Side-chain swaps in a minibinder against RghR

The target is the HTH-type transcriptional repressor RghR, from Bacillota.

Target sequence: MSLGQAINKLAEEKNITKYRIAKNSGIPQTTLSEIASGKNLNPTIDTIEKIAKGIGVPVSELMKKAEELD

Starting minibinder sequence: SLKAKLAADRVMEVVKEYLKGQNYSEKMAEDIYNKMVEAYVKAKKEGYTDFTIADDFLTIIWSAFNGNPNVKPYSIKEADEIHEKSLKIVKEIN

The two are predicted to dock like this:
């Protein structure tokens, strides 16, 4: 699961927990957990944008990381 | 595995400091422990880093605290502390 792997990798690189990402994003932590674990392979574009903002990266960087880990 | 149980045991010691004096059940503590054992096993199988293992532990702990009305949710600062302590434990055991 490339998007979930990208989220975990960026979280590690930025030294930010998924708990903080969810808080910054304004999404429920359970939503983020399902995406990061690969339980949800098809999050909405709005959710992806919120996650990227929560990490502190542009959406393009998040998606590029996901493609690199694909 | 023995490492998974050891990691979960040591992280549970950290969790219990945040539960001290609160009306939690032994079932809550057992559920957190069991989920952390399972998460560690999955993480080792899938090649997760120590950071991500500790972060997944935090997700389990947060979910349990937030799902129990008798337990005070911990602050974002406390979440960072739990992750930092868990990461130290995971690094020592891996």
């Amino acid at each position: 699961m490339s998007l979930g792997q990208a989220i975990n990798k960026l979280a590690e690189e930025k030294n930010i927990t998924k708990y903080r990402i969810a808080k910054n994003s304004g999404i429920p932590q359970t939503t983020l957990s399902e995406i990061a674990s690969g339980k949800n392979l098809n999050p909405t574009i709005d959710t992806i944008e919120k996650i990227a903002k929560g990490i502190g990266v542009p959406v393009s960087e998040l998606m590029k990381k996901a493609e690199e880990l694909d | 595995s023995l490492k998974a149980k050891l990691a979960a045991d040591r992280v549970m010691e950290v969790v219990k400091e945040y539960l001290k004096g609160q009306n939690y059940s032994e079932k809550m503590a057992e559920d957190i422990y069991n989920k952390m054992v399972e998460a560690y096993v999955k993480a080792k199988k899938e090649g997760y880093t120590d950071f991500t293992i500790a972060d997944d532990f935090l997700t389990i702990i947060w979910s349990a605290f937030n799902g129990n009305p008798n337990v005070k949710p911990y602050s974002i600062k406390e979440a960072d502390e739990i992750h930092e302590k868990s990461l130290k434990i995971v690094k020592e055991i891996n």

Every structure here is predicted, and every verdict on binding is computed from those structures rather than measured.

1. F51E, made in helix 3 of the starting minibinder, is predicted to bind far worse. The original Phe51 rests against the target's Ala11, Glu12, Asn15 and Ile16, where a helix runs into a loop. With glutamate in its place, the binder cannot be reliably positioned on the target, so there are no new contacts to read. The swap probably carries a double cost, removing a broad nonpolar face and bringing a negative charge close to Glu12. The starting design remains the template, the best design so far and the one on which the next candidate is built.

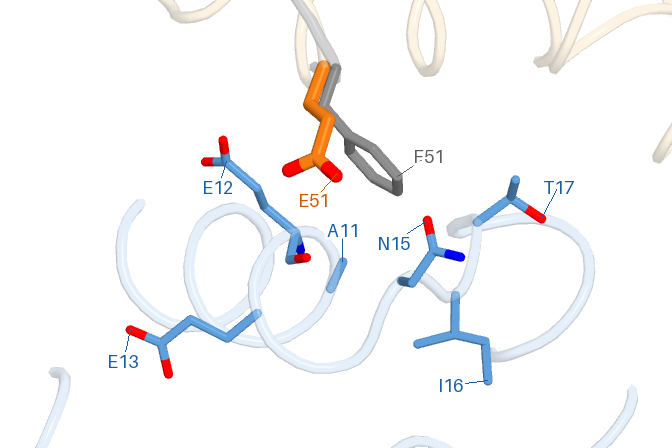
F51E is laid onto the earlier design's pose near target Ala11, Glu12, Asn15 and Ile16, with the old side chain gray, the new one orange and the target's residues blue. These views use one predicted model apiece and draw its polar contacts as dashes; the description keeps to bonds found in a majority of the models.

2. With S63I/I76E, predicted affinity is much higher. In binder helix 3, Ser63 has no consistent partner, whereas Ile63 lies against the target's Gln29 and Thr30. In helix 4, Ile76 touches target Tyr19 and Arg20, and Glu76 keeps the tyrosine contact while forming a salt bridge with the arginine. Elsewhere, binder Lys42 gains a hydrogen bond to the backbone of target Ser37, and binder Asp80 loses its close packing with Arg20. Both the added nonpolar surface and the new charge pair are plausible benefits, but the swaps arrive together and neither can take the credit alone. Both are carried forward in the new template.

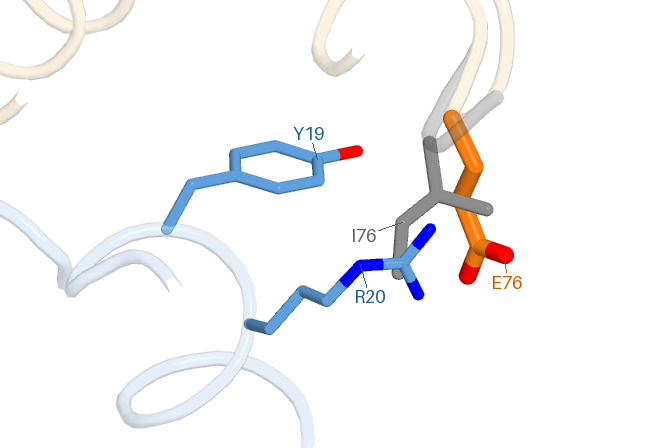
The I76E swap is shown with target Tyr19 and Arg20.

3. T49R, in a binder loop, makes the modelled interaction weaker. Thr49 touches target Glu12 and hydrogen-bonds to it. Arginine might seem a natural partner for that acid, yet Arg49 bonds to it through the binder's backbone and forms no salt bridge. Its neighbours also rearrange: binder Phe51 trades target Ala11 for Thr17, and binder Thr52 trades contact with target Asn8 for a hydrogen bond to Glu12. The long side chain appears to disturb a fit that the compact threonine supports, and the template keeps Thr49.

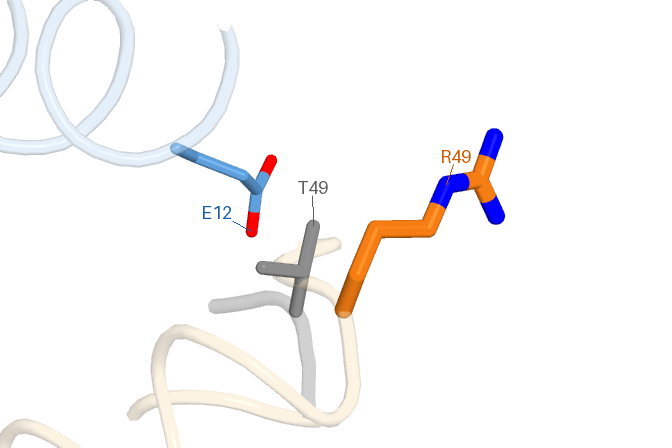
The T49R swap is shown beside target Glu12.

4. The candidate carrying D55L, in helix 3, is expected to be a much weaker binder. Asp55 sits against the target's Thr17 and Lys18, making a salt bridge with the lysine's side chain and a hydrogen bond with its backbone. Leucine has a similar branched outline but can supply neither interaction, and the prediction finds no dependable binding arrangement for it. This site evidently calls for the chemistry of a carboxylate as well as its shape. Asp55 stays.

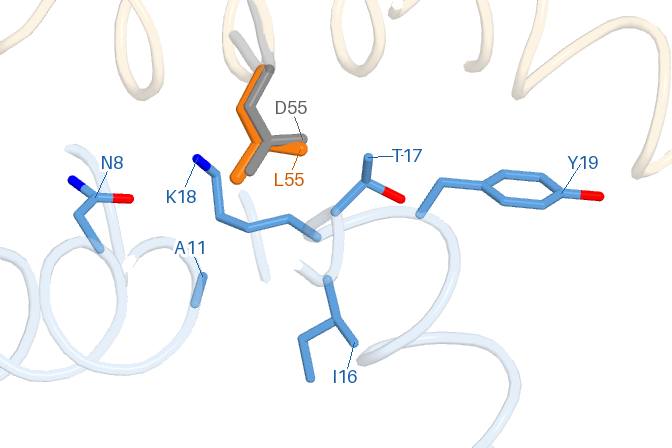
D55L is laid onto the earlier design's pose, with target Ile16, Thr17, Lys18 and Tyr19 among the residues drawn.

5. D56K, at the next position along helix 3, is predicted to be very harmful. Asp56 also forms a salt bridge with target Lys18. The placement of the Lys56 candidate is too uncertain to assign contacts, but reversing the charge would be expected to turn an attraction into a repulsion. Taken with the previous candidate, this suggests that Lys18 is best met by an acidic patch on the binder. The template is unchanged.

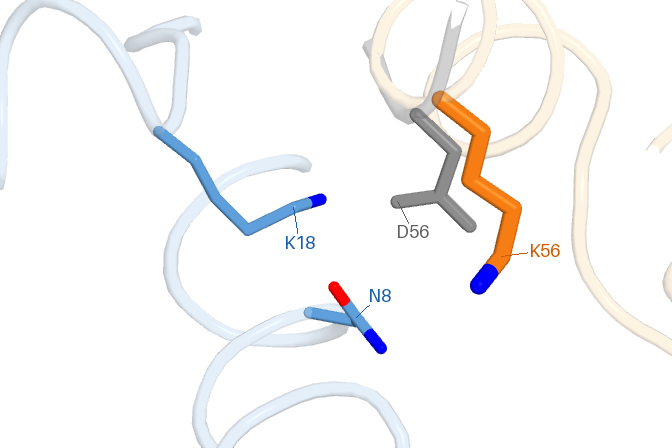
The D56K swap is shown with target Asn8 and Lys18.

6. Predicted affinity is far lower with L58R, also in helix 3. In the template, Leu58 nestles against target Thr17 and Tyr19. Arg58 still touches both and adds a hydrogen bond to Thr17. Farther away, binder Gly47 and Tyr48 pick up target Lys9, and binder Lys42 settles against target Ser37, while binder Phe51 and Thr52 lose target Ala11 and Asn8, respectively. The added contacts do not account for so large a drop. A likely cost is drawing a charged group out of water into a site suited to leucine, close to the target's positive Lys18 and Arg20. Leu58 is retained.

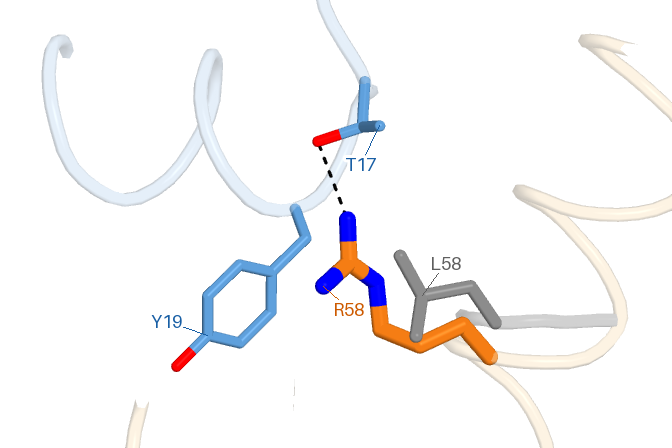
The L58R swap is shown with target Thr17 and Tyr19.

7. F51R leaves the modelled interaction much weaker. In the current template, Phe51 covers target Ala11, Glu12 and Asn15. Arg51 reaches Glu12 and Asn15 and hydrogen-bonds to the latter, but it gives up Ala11 and makes no salt bridge with the glutamate. Since both a negative and a positive replacement fare badly, repulsion by Glu12 cannot be the whole explanation at this position. The simpler inference is that the patch favors a flat, nonpolar ring, and the template keeps its phenylalanine.

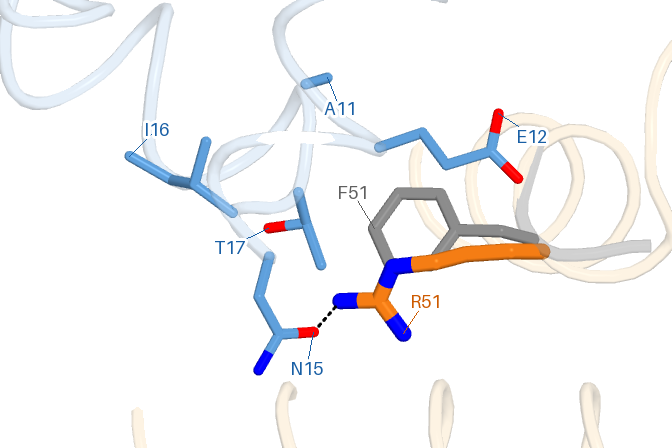
The F51R swap is shown with target Ala11, Glu12, Asn15, Ile16 and Thr17.

8. W62A, in helix 3, is predicted to be helpful. Trp62 contacts target Tyr19 and Gln29, and the much smaller Ala62 still touches both. The other change is that binder Glu76 no longer leans on Tyr19. No new contact explains the gain. If a methyl group is enough to reach the target here, the indole ring may be more bulk than the space comfortably holds. Ala62 joins Ile63 and Glu76 in the template.

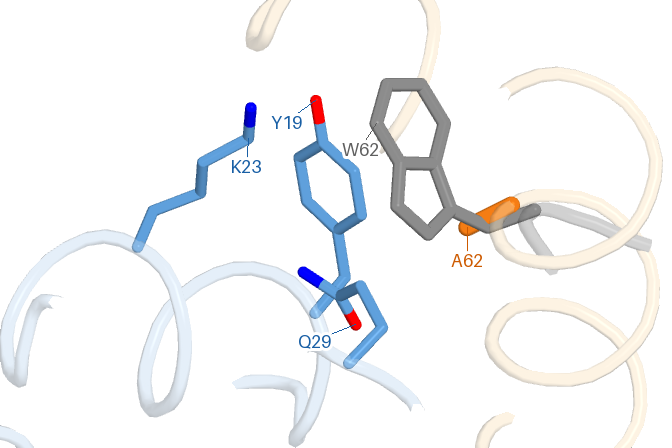
The W62A swap is shown with target Tyr19, Lys23 and Gln29.

9. With H83F, in helix 4, the design is predicted to bind better. His83 and Phe83 both lie against target Thr17, so the difference is presumably in the quality of that contact. Phenylalanine keeps a flat ring but lacks histidine's polar nitrogens, which may suit the threonine's methyl group and lower the cost of excluding water. This candidate becomes the template.

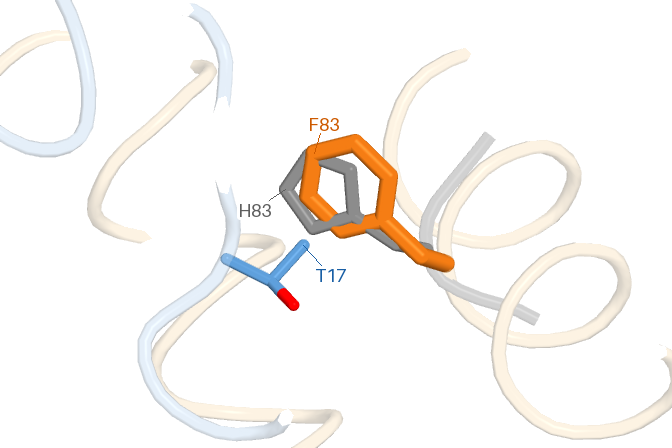
The H83F swap is shown beside target Thr17.

10. I63E is expected to give a weaker binder. From helix 3, Ile63 spans target Gln29 and Thr30. Glu63 keeps Thr30 and gains a hydrogen bond to target Ser33, but loses Gln29. The new bond apparently does not repay the lost nonpolar contact and the partial dehydration of a charge. Of the serine, isoleucine and glutamate seen here, the hydrophobic residue seems the best match, though serine is compared only within a double swap. Ile63 remains.

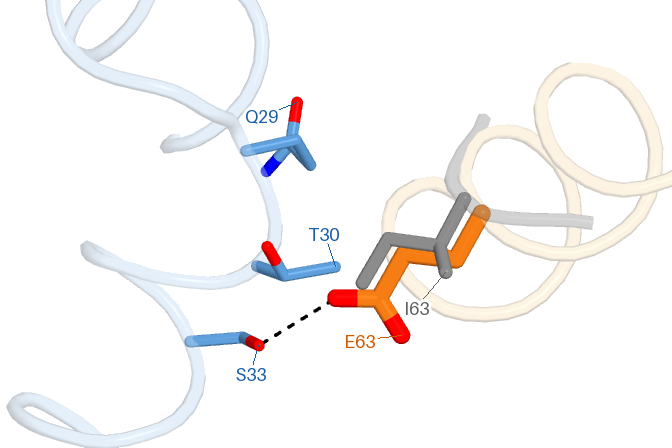
The I63E swap is shown with target Gln29, Thr30 and Ser33.

11. F51E, now made on the updated template, gives far lower predicted affinity. The contacts of Phe51 with target Ala11, Glu12 and Asn15 disappear, Glu51 only grazes target Thr17, and the binder shifts position. Binder Asp55 gains a hydrogen bond to the backbone of target Tyr19, and binder Leu58 and Ala62 reach target Gln29 and Thr30, respectively. Meanwhile binder Tyr48 leaves target Gln5 and Asn8, and binder Lys42 loses its bond to target Ser37. The shift suggests that the ring helps hold the whole interface in register, even with the swaps adopted elsewhere. Phe51 is kept.

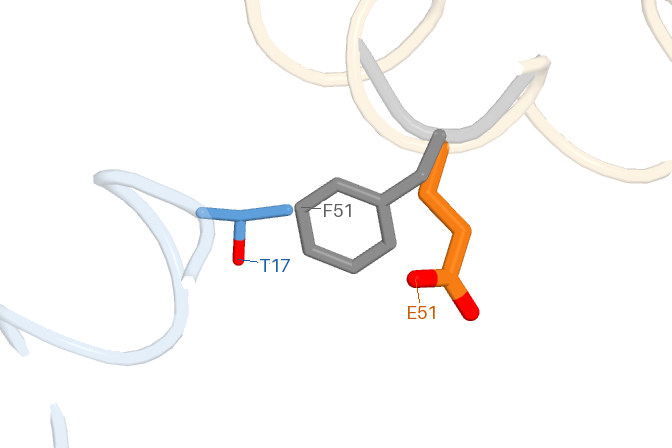
F51E is shown near target Thr17, with the old binder laid onto the new pose.

12. D80Q, in helix 4, is predicted to be harmless, leaving binding about the same. Asp80 forms a salt bridge with target Arg20, while Gln80 has no lasting contact with the target. The bridge may be dispensable because binder Glu76 already pairs with that arginine. With no gain from the swap, the template keeps Asp80.

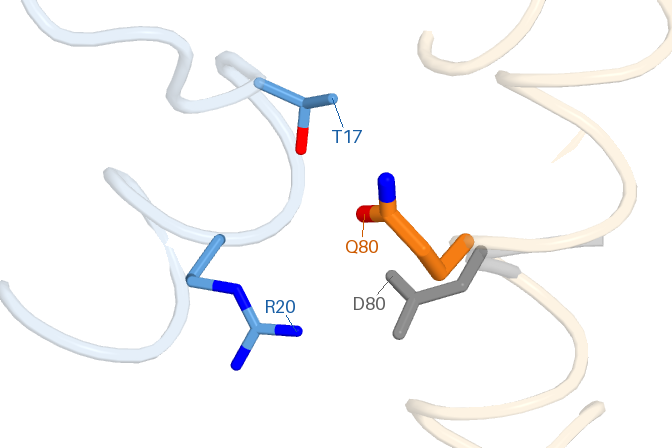
The D80Q swap is shown with target Thr17 and Arg20.

13. The modelled interaction gets much weaker with F83L. Leu83 touches target Thr17 just as Phe83 does, so the contacts alone do not explain the loss. Phenylalanine outperforms both the polar ring of histidine and the nonpolar branch of leucine, which suggests that this site rewards a side chain that is at once flat and hydrophobic. Phe83 stays in the template.

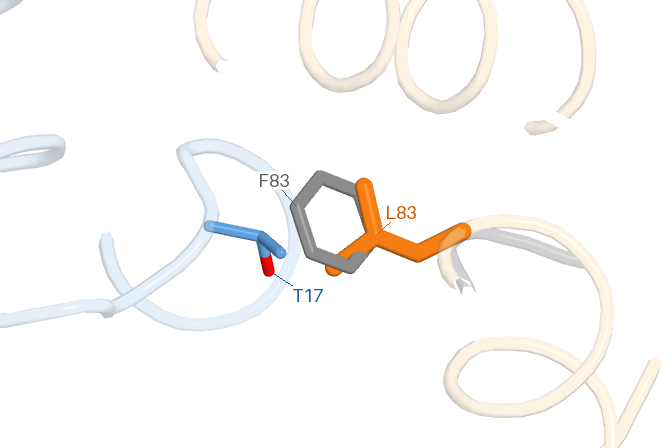
The F83L swap is shown beside target Thr17.

14. K42T, in helix 2, leaves predicted affinity essentially unchanged. Lys42 donates a hydrogen bond to the backbone of target Ser37, and the shorter Thr42 finds no regular partner. A bond from a flexible lysine often yields little net benefit, because water competes for it and the side chain must give up motion, and that may be the case here. The swap is not carried forward.

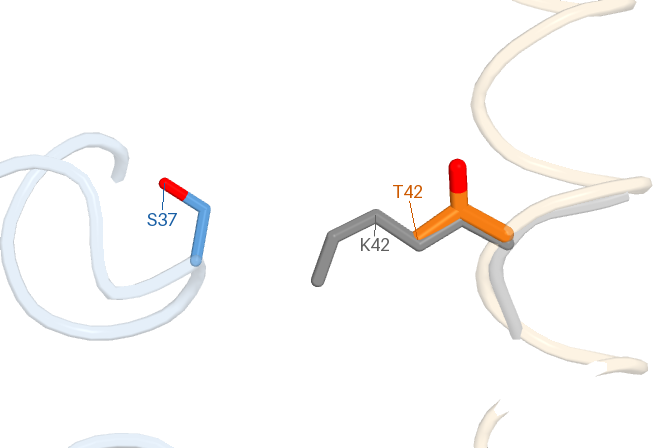
The K42T swap is shown beside target Ser37.

15. The candidate with Y48K, in the loop before helix 3, is predicted to bind about as well as the template. Tyr48 lies along target Gln5 and Asn8, whereas Lys48 merely brushes Asn8. The hydrogen bond from binder Lys42 to target Ser37 also lapses. Unlike the nearby Phe51 of the binder, this aromatic residue seems to touch the target without contributing much. The template retains Tyr48.

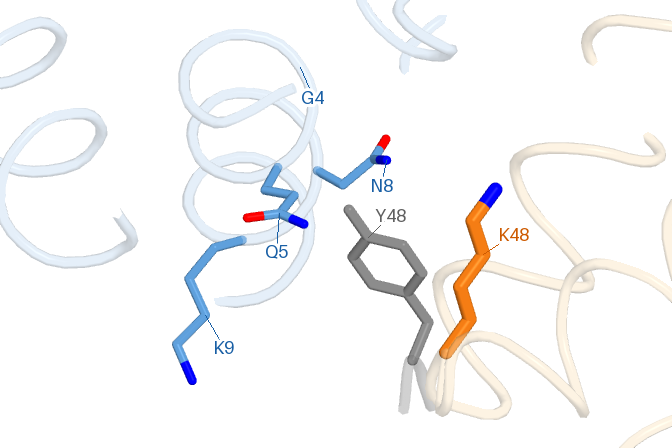
The Y48K swap is shown with target Gly4, Gln5, Asn8 and Lys9.

16. Y74L, in the loop before helix 4, is expected to make a stronger binder. Tyr74 rests against target Tyr19, while Leu74 engages the same residue through a hydrogen bond from the binder's backbone. Leucine's side chain cannot form such a bond itself, so its effect is probably indirect, with reduced bulk letting the loop settle against the target's tyrosine. Leu74 is adopted.

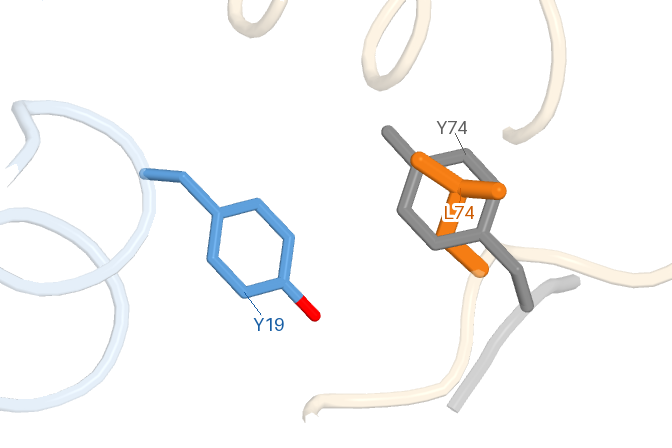
The Y74L swap is shown beside target Tyr19.

The best design overall is candidate 16, which carries W62A/S63I/Y74L/I76E/H83F relative to the start. It is predicted to bind far better than the starting minibinder, and its interface is modelled with confidence.

Final minibinder sequence: SLKAKLAADRVMEVVKEYLKGQNYSEKMAEDIYNKMVEAYVKAKKEGYTDFTIADDFLTIIAIAFNGNPNVKPLSEKEADEIFEKSLKIVKEIN

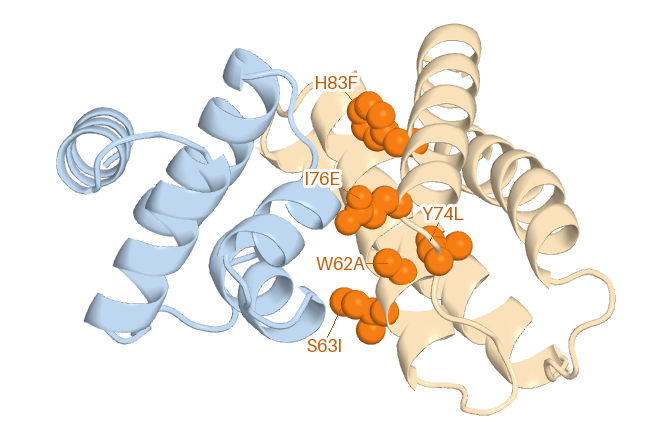
The whole final complex is shown with the target pale blue, the binder pale orange and the side chains that differ from the start as orange spheres.

Against RghR, the predictions favor an interface centered on binder helix 3. Position 51 prefers a nonpolar aromatic ring over the target's Ala11, Glu12, Asn15 and Ile16. Positions 55 and 56 call for acidic side chains facing target Lys18, and position 58 for a hydrophobic one such as leucine against target Thr17 and Tyr19. Farther along, a small residue is favored at 62, near Tyr19, and a branched hydrophobic residue at 63, against target Gln29 and Thr30.

Beyond that helix, the predictions favor phenylalanine at binder position 83 against target Thr17, and leucine at 74, where the binder's backbone can bond to target Tyr19. Glutamate at 76 complements target Arg20, although its benefit is never isolated. Binder positions 42, 48 and 80 each tolerate the replacement tried. The changes to avoid, on these predictions, are a charge at 51 or 58, loss of the acid at 55 or its reversal at 56, and leucine at 83, with smaller penalties for arginine at 49 and glutamate at 63. At 51, 58 and 63 alike, the predictions prefer a well-fitted nonpolar side chain to a charged one that adds a hydrogen bond.